Designing a nanobody against a Mucilaginibacter thioesterase

The site on this Mucilaginibacter thioesterase poses a problem of mixed chemistry. Its strands and a neighboring helix present nonpolar side chains alongside charged groups and backbone. Covering nonpolar surface releases ordered water, but covering a polar group costs energy unless the binder replaces the hydrogen bonds that water supplied.

Target sequence: MEELTICYEYDFALTVRKKNGRLYKNHHIGAIGISFSTALFDAYTILKKQKCEILAINHVKAKSIAFAFDKDGAAVKISLKDRPPVMPDDYEKELSRLPKKH

Starting nanobody (VHH): QVQLQESGGGLVQPGGSLRLSCAASGSVFNIVLTGWYRQAPGKQREQVATITINGRTNYADSVKGRFTISRDNAKNTVYLQMNSLKPEDTAVYYCNAKRLTYETIVEDSWGQGTQVTVSS

This is the structural model for those sequences.
């Protein structure tokens, strides 16, 4: 019997510089991770491929979810409405942990 | 995406041992399950061993007590130690990683496979 894996869905509202050089202050991107840091890194990786630079985290919505794997290895996503998500104390500290490229 | 590279396969006599390695690169964060599968000619691919992000392992009955899955997080590498090998263990062994993504529930990544042949 597979145990549930707890993870978190985040909706990041970011200030980004897109590849055309323009600044977008409320760019929303969804991400999922076992922690805030891994989810933020997922968003960073997507945006880096699009040649977008994250300048700030303005707002984050989050919820807890769980995954189970059935007998064939397929994942089933389960929403955990009553479990508060893990949120960091300091968005700027989390952002400073991302790789920097100039 | 995650790129997986298997190594360590080969030809071995019955009773022998091999250690398979699966090195992960690329987007290696959010991997929640990594495992080994095998496919012999004319047969369906079957799960051999898995290890979760929490370190919980699961084994096929046919390999329990003989095979051990382990992980080195610093190297992003998963190992399958195969002892007391039998001719029925002959197969192509594939590494699989399941990564959480926002767009899909789970993204599967597969290696290209490594041949294990157990023969007298």
């Amino acid at each position: 019997m597979e145990e549930l894996t707890i993870c978190y869905e985040y909706d990041f509202a970011l200030t980004v510089r897109k590849k055309n050089g323009r600044l977008y202050k409320n760019h929303h991107i969804g991400a999922i991770g076992i922690s805030f840091s891994t989810a933020l890194f997922d968003a960073y990786t997507i945006l880096k491929k699009q040649k977008c630079e994250i300048l700030a985290i303005n707002h984050v919505k989050a919820k807890s979810i769980a995954f189970a794997f059935d007998k064939d290895g397929a994942a089933v996503k389960i929403s955990l409405k009553d479990r508060p998500p893990v949120m960091p104390d300091d968005y700027e500290k989390e952002l400073s942990r991302l790789p920097k490229k100039h | 995406q995650v790129q997986l590279q298997e190594s360590g396969g080969g030809l071995v006599q019955p009773g022998g041992s091999l250690r398979l390695s699966c090195a992960a690169s690329g987007s290696v964060f959010n991997i929640v399950l990594t495992g080994w599968y095998r496919q012999a000619p004319g047969k369906q691919r079957e799960q051999v061993a898995t290890i979760t992000i929490n370190g919980r392992t699961n084994y096929a009955d046919s390999v329990k007590g003989r095979f051990t899955i382990s992980r080195d997080n610093a190297k992003n590498t998963v190992y399958l130690q195969m002892n007391s090998l039998k001719p029925e263990d002959t197969a192509v062994y594939y590494c699989n990683a399941k990564r959480l993504t926002y767009e899909t529930i789970v993204e599967d990544s597969w290696g290209q496979g490594t041949q294990v042949t157990v023969s007298s």

All structures and outcomes here come from computational prediction, with no experiment behind them. Residues are numbered sequentially along each chain, not by an antibody scheme, and CDR1 to CDR3 are the nanobody's binding loops. Each variant is compared with the parent sequence, the best design so far, from which it is made.

1. Y102D replaces a tyrosine in the binder's CDR3 with aspartate. The starting nanobody cannot be placed reliably on the target, so Tyr102 has no assignable partners. The substitution is computed to be unfavorable and is dropped. The variant's placement is uncertain too, leaving no contacts to explain the result.

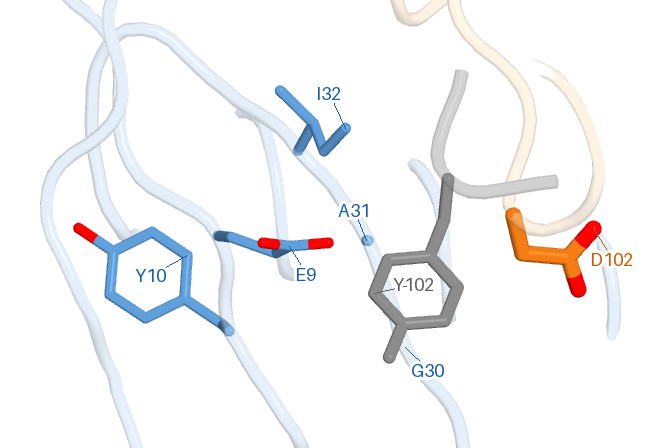
Y102D near target Glu9, Tyr10 and Ile32, with the old side chain gray, the new one orange and target residues blue. Each close-up shows one of several predicted models, with close polar atoms joined by dashes; some don't hold up in repeat predictions, and the text doesn't count them.

2. F29H/R56H puts histidines in CDR1 and CDR2, where neither old residue has defined contacts. Predicted binding is improved, and this becomes the parent sequence. The nanobody now has a definite position, with His29 against target Thr38 and Phe41 and His56 against target Glu3. A polar ring may suit these partly polar surroundings, though either substitution could be responsible.

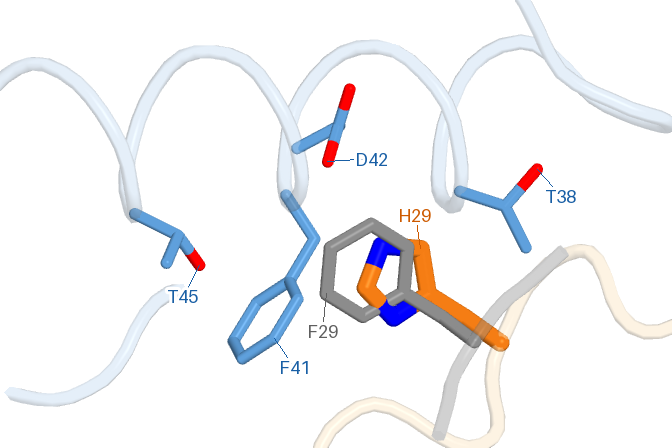
F29H beside target Thr38, Phe41, Asp42 and Thr45.

3. H29R/L33I alters two CDR1 residues: His29, which rests on target Thr38 and Phe41, and Leu33, which meets target Phe69. The pair is expected to hurt and is not kept. The model no longer settles on a binding mode. Flexible arginine may fit the helix less well than a ring, or isoleucine's branch near the backbone may disturb the loop.

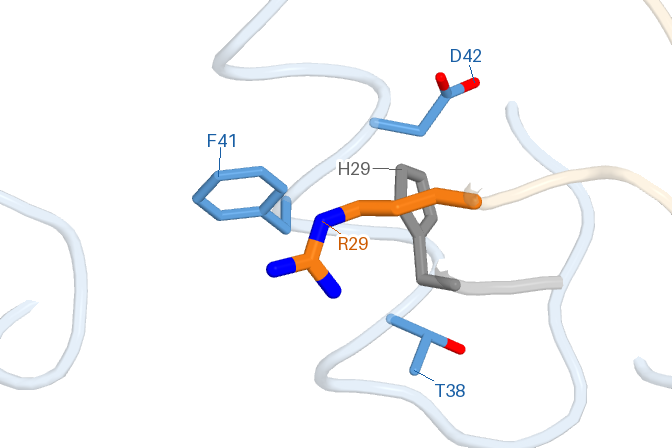
H29R beside target Thr38, Phe41 and Asp42.

4. H29D/R99F replaces the same helix-facing histidine along with CDR3 Arg99, which forms a salt bridge with target Asp42. Predicted binding is sharply reduced, and the parent stands. No reliable arrangement emerges. Charge is a plausible cause, since the variant both removes a positive partner of target Asp42 and introduces a negative group nearby.

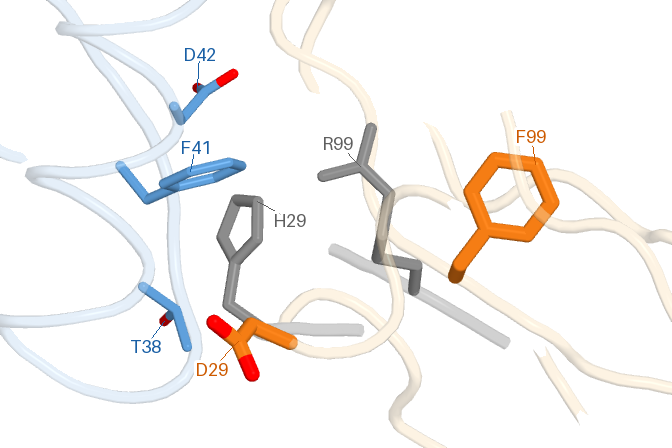
H29D/R99F with target Thr38, Phe41 and Asp42.

5. N54Y/T57I changes CDR2, where Asn54 only grazes target Leu4 and Thr57 has no consistent partner. The variant is a better predicted binder, and both substitutions carry forward. Tyr54 lies against target Thr5, and binder Val32 reaches target Phe67. Binder Asn30 loses a hydrogen bond to target Thr38, and binder Tyr102 leaves target Ile32. The larger ring at 54 may cover more surface, although Ile57, still without a steady contact, could act indirectly.

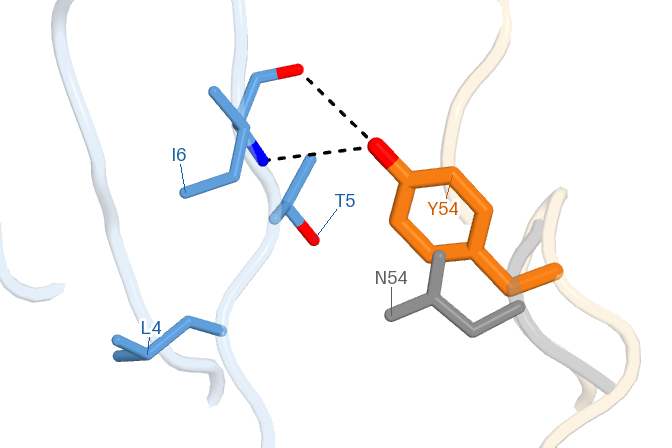
N54Y alongside target Leu4, Thr5 and Ile6.

6. N30I/L100M replaces CDR1 Asn30, hydrogen bonded to the backbone of target Ile32, and CDR3 Leu100, seated among target Cys7, Ile32, Gly33 and Phe67. The combination is predicted to destabilize the complex and is discarded. Ile30 merely rests on target Ile32, while Met100 meets target Phe67 and Ala75. The nanobody shifts, gaining CDR2 contacts while losing some made by its His29 and Leu33. The missing hydrogen bond or leucine's branched shape may have held the loops in register.

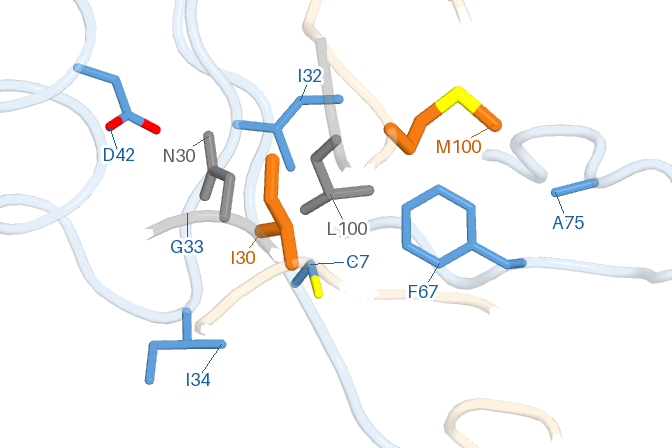
N30I/L100M among target Cys7, Ile32, Asp42, Phe67 and Ala75.

7. Y54I/V106W exchanges CDR2 Tyr54, which covers target Thr5, and CDR3 Val106, which touches target Phe67 and Ala75. This is computed to be strongly unfavorable, so the parent is retained. The complex can no longer be modelled with confidence. Tryptophan may be too bulky for valine's place, and losing the tyrosine may add to the cost.

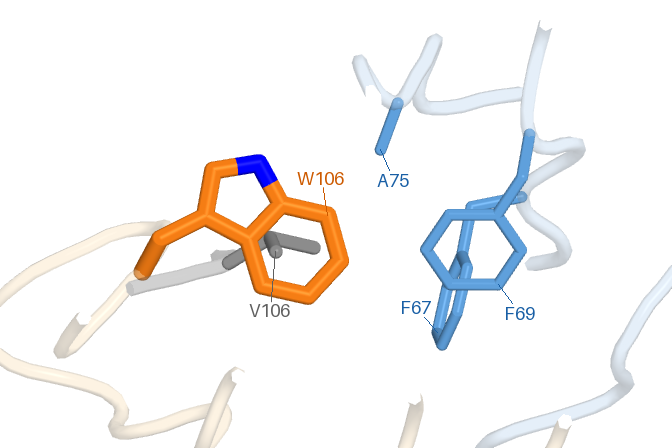
V106W next to target Phe67, Phe69 and Ala75.

8. R99I/L100Y changes neighbors in CDR3. Arg99 pairs with target Asp42, and Leu100 occupies the patch around target Ile32 and Phe67. The variant is a much poorer predicted binder and is set aside. It has no dependable placement, perhaps because isoleucine cannot make the salt bridge while tyrosine crowds a space that fits leucine.

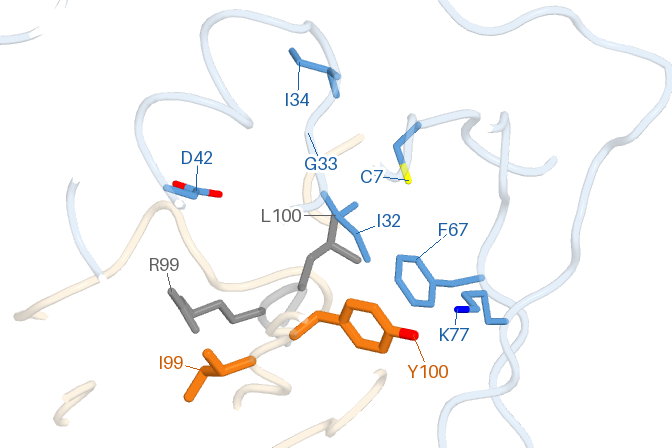
R99I/L100Y with target Cys7, Ile32, Asp42 and Phe67.

9. Y102R puts arginine where CDR3 Tyr102 lies across target Glu9, Gly30 and Ala31. Predicted binding is reduced, and tyrosine stays. The nanobody's position becomes uncertain. An opposite charge near target Glu9 is apparently not enough, possibly because a flat ring better covers a strand of such small residues.

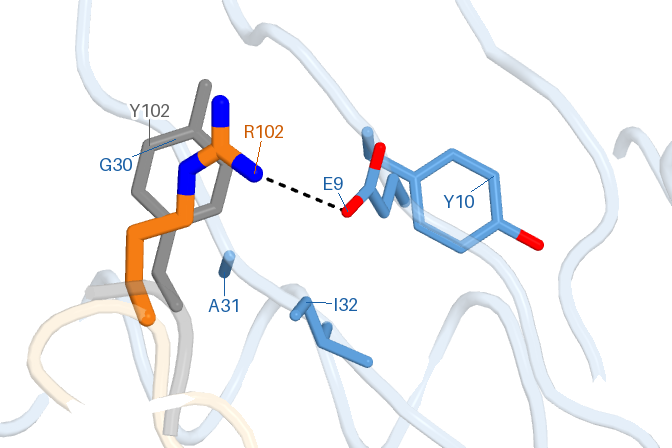
Y102R near target Glu9, Gly30, Ala31 and Ile32.

10. I105L moves a methyl branch in a CDR3 residue that touches target Ile32 and Phe67. The substitution is expected to help and enters the parent sequence. Leu105 contacts target Phe67 and Lys77, and binder Val106 gains target Phe69, although binder Val32 parts from target Phe67. Since the two isomers are similarly nonpolar, shape is the likely explanation.

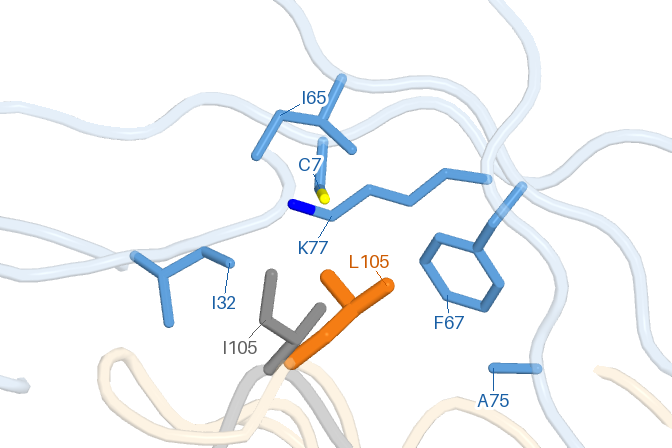
I105L among target Ile32, Ile65, Phe67 and Lys77.

11. T52S removes a methyl group from CDR2 Thr52, which only brushes target Glu3. It is predicted to stabilize the complex and is kept. Ser52 hydrogen bonds to that glutamate, and binder Tyr54 now leans on it too. Without the methyl, the hydroxyl is probably freer to turn toward the carboxylate.

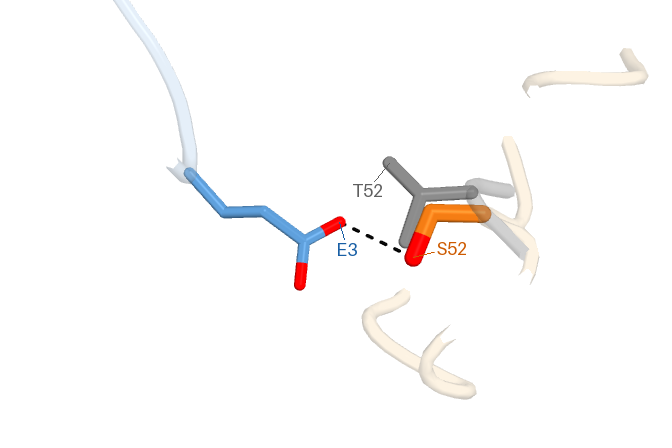
T52S beside target Glu3.

12. H56K/T101N replaces CDR2 His56, which touches and hydrogen bonds to target Glu3, and CDR3 Thr101, in marginal contact with target Ile32. The pair is computed to be favorable, giving a new parent. Lys56 lies against target Glu3 without the hydrogen bond, and Asn101 remains marginal. Elsewhere, binder Asn30 gains hydrogen bonds to target Thr38, Asp42 and the Ile34 backbone. The local contacts do not explain the gain, which may reflect general charge attraction or a subtle loop adjustment.

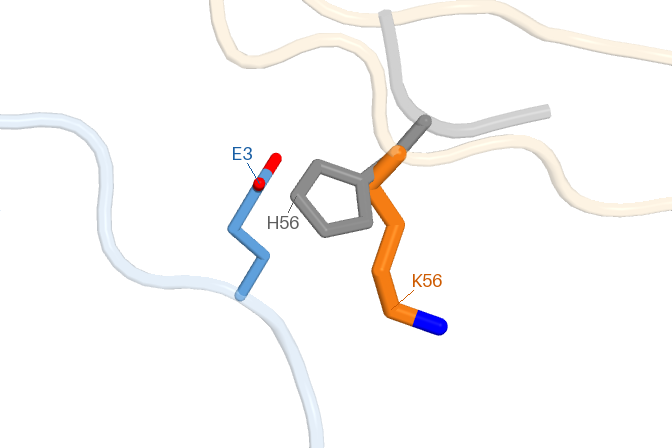
H56K beside target Glu3.

13. L33Y/L105G enlarges CDR1 Leu33, a partner of target Phe69, and removes the side chain of CDR3 Leu105, a partner of target Phe67 and Lys77. Predicted binding is reduced, so both leucines remain. Tyr33 still meets target Phe69, but Gly105 scarcely reaches target Phe67, and binder Asn30 and Val32 lose contacts. Glycine probably leaves a gap and loosens the loop, though the tyrosine may also disturb CDR1.

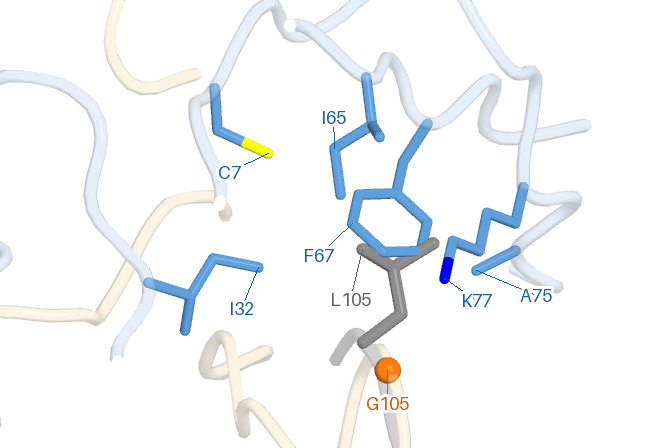
L105G among target Ile32, Phe67, Ala75 and Lys77.

14. Y54F removes only the hydroxyl of CDR2 Tyr54, a residue that covers target Glu3 and Thr5 and hydrogen bonds to the target Ile6 backbone. The variant is a poorer predicted binder and is dropped. Phe54 retains just a glancing contact with target Glu3, and binder His29 and Asn30 also lose interactions. This isolated change suggests that the hydroxyl anchors the ring and helps seat the nanobody.

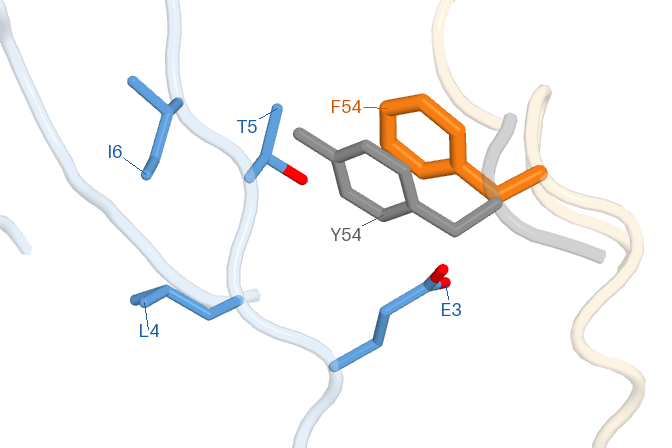
Y54F alongside target Glu3, Leu4, Thr5 and Ile6.

15. K56Y/Y102T changes CDR2 Lys56, next to target Glu3, and CDR3 Tyr102, which now hydrogen bonds to target Glu9 and spans target Gly30 to Ile32. The substitutions are expected to hurt, and neither is kept. Tyr56 preserves the contact with target Glu3, while Thr102 trades the ring's interactions for a hydrogen bond to the target Ile32 backbone. That trade seems poor, consistent with the other replacements at 102, but losing lysine's charge may matter too.

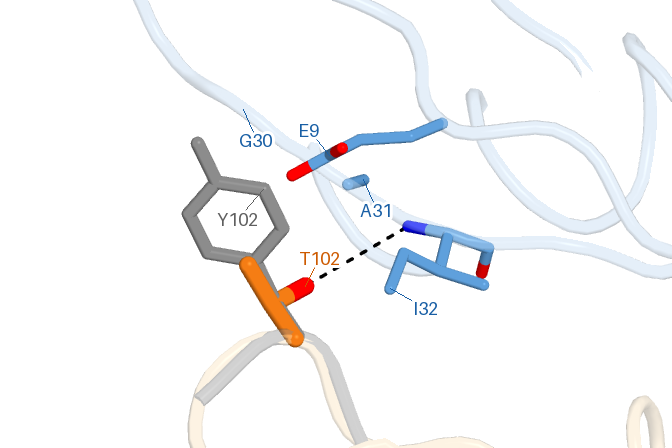
Y102T near target Glu9, Gly30, Ala31 and Ile32.

16. H29F/L105I restores two starting residues. In the parent, His29 touches target Thr38 and Phe41 and hydrogen bonds to target Asp42, while Leu105 meets target Phe67 and Lys77. The reversal is computed to be unfavorable, and the parent stands. Phe29 keeps only target Phe41, Ile105 returns to target Ile32 and Phe67, and binder Asn30 loses its bond to target Asp42. Phenylalanine's ring cannot donate a hydrogen bond to that aspartate, which may compound the disadvantage already seen for isoleucine.

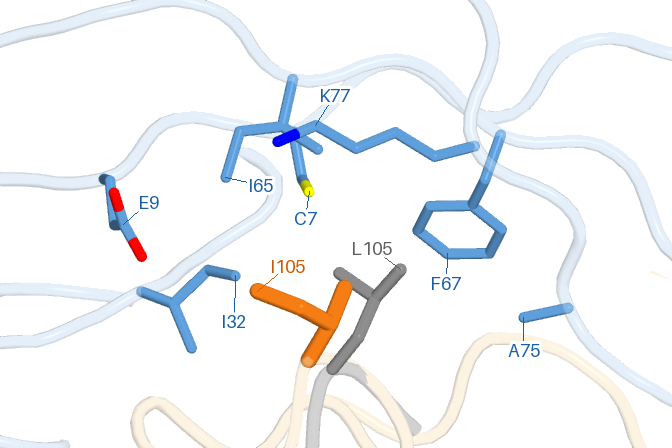
L105I among target Ile32, Ile65, Phe67 and Lys77.

17. R99Y/L105N replaces the CDR3 arginine paired with target Asp42 and the leucine resting on target Phe67 and Lys77. The variant is predicted to destabilize the complex and is not adopted. Tyr99 finds no lasting partner, and Asn105 keeps only target Phe67. Binder His29 leaves target Asp42, and binder Asn30 loses its bonds to the target backbone. Likely costs are the missing salt bridge and a polar amide on nonpolar surface.

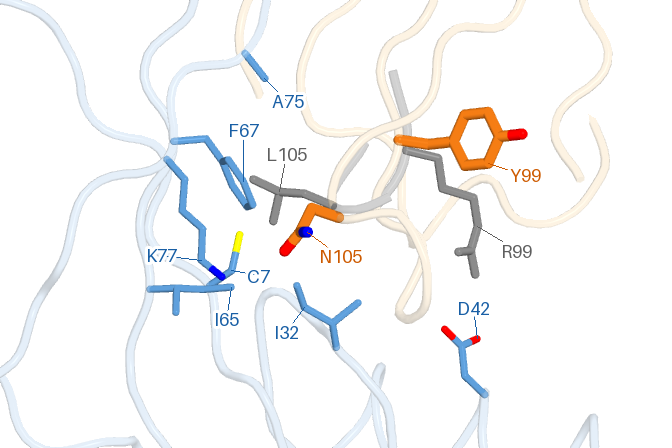
R99Y/L105N with target Ile32, Asp42, Phe67 and Lys77.

The best design overall is variant 12, which differs from the start by F29H/T52S/N54Y/R56K/T57I/T101N/I105L. It is a far better predicted binder than the starting nanobody, and its interface is modelled with confidence.

Final sequence: QVQLQESGGGLVQPGGSLRLSCAASGSVHNIVLTGWYRQAPGKQREQVATISIYGKINYADSVKGRFTISRDNAKNTVYLQMNSLKPEDTAVYYCNAKRLNYETLVEDSWGQGTQVTVSS

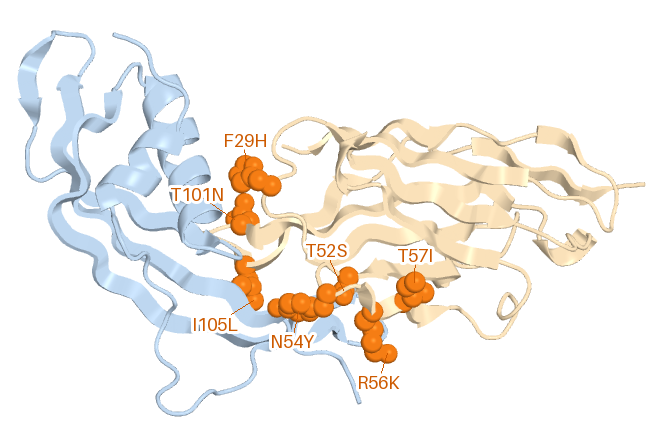
The final complex, with the target pale blue, the binder pale orange and side chains that differ from the start as orange spheres.

For this target, the predictions favor a nonpolar center with well-placed polar groups around it. Medium-sized aliphatic side chains form the center: binder Leu100, Leu105 and Val106 gather on target Phe67, while binder Val32 and Leu33, joined by Lys98, cover target Phe69. At position 105, leucine is preferred to isoleucine.

At the target helix, the favored design surrounds target Asp42 with a salt bridge from binder Arg99 and hydrogen bonds from binder His29 and Asn30, the last also bonding to the target backbone. Tyrosines suit binder positions 54 and 102, where each supplies both a ring and a hydrogen bond. Near target Glu3, the small hydroxyl side chain of binder Ser52 is favored. Binder Lys56, Ile57 and Asn101 arrive only in paired substitutions, so their individual value is uncertain.

The predictions argue against removing the hydroxyl at binder position 54 or replacing the ring at 102 with a charged side chain. With the caution that paired changes require, they also disfavor losing arginine at 99, placing phenylalanine or a charged residue at 29, making 30 nonpolar, putting bulky aromatics at 100 or 106, and using glycine or a polar amide at 105.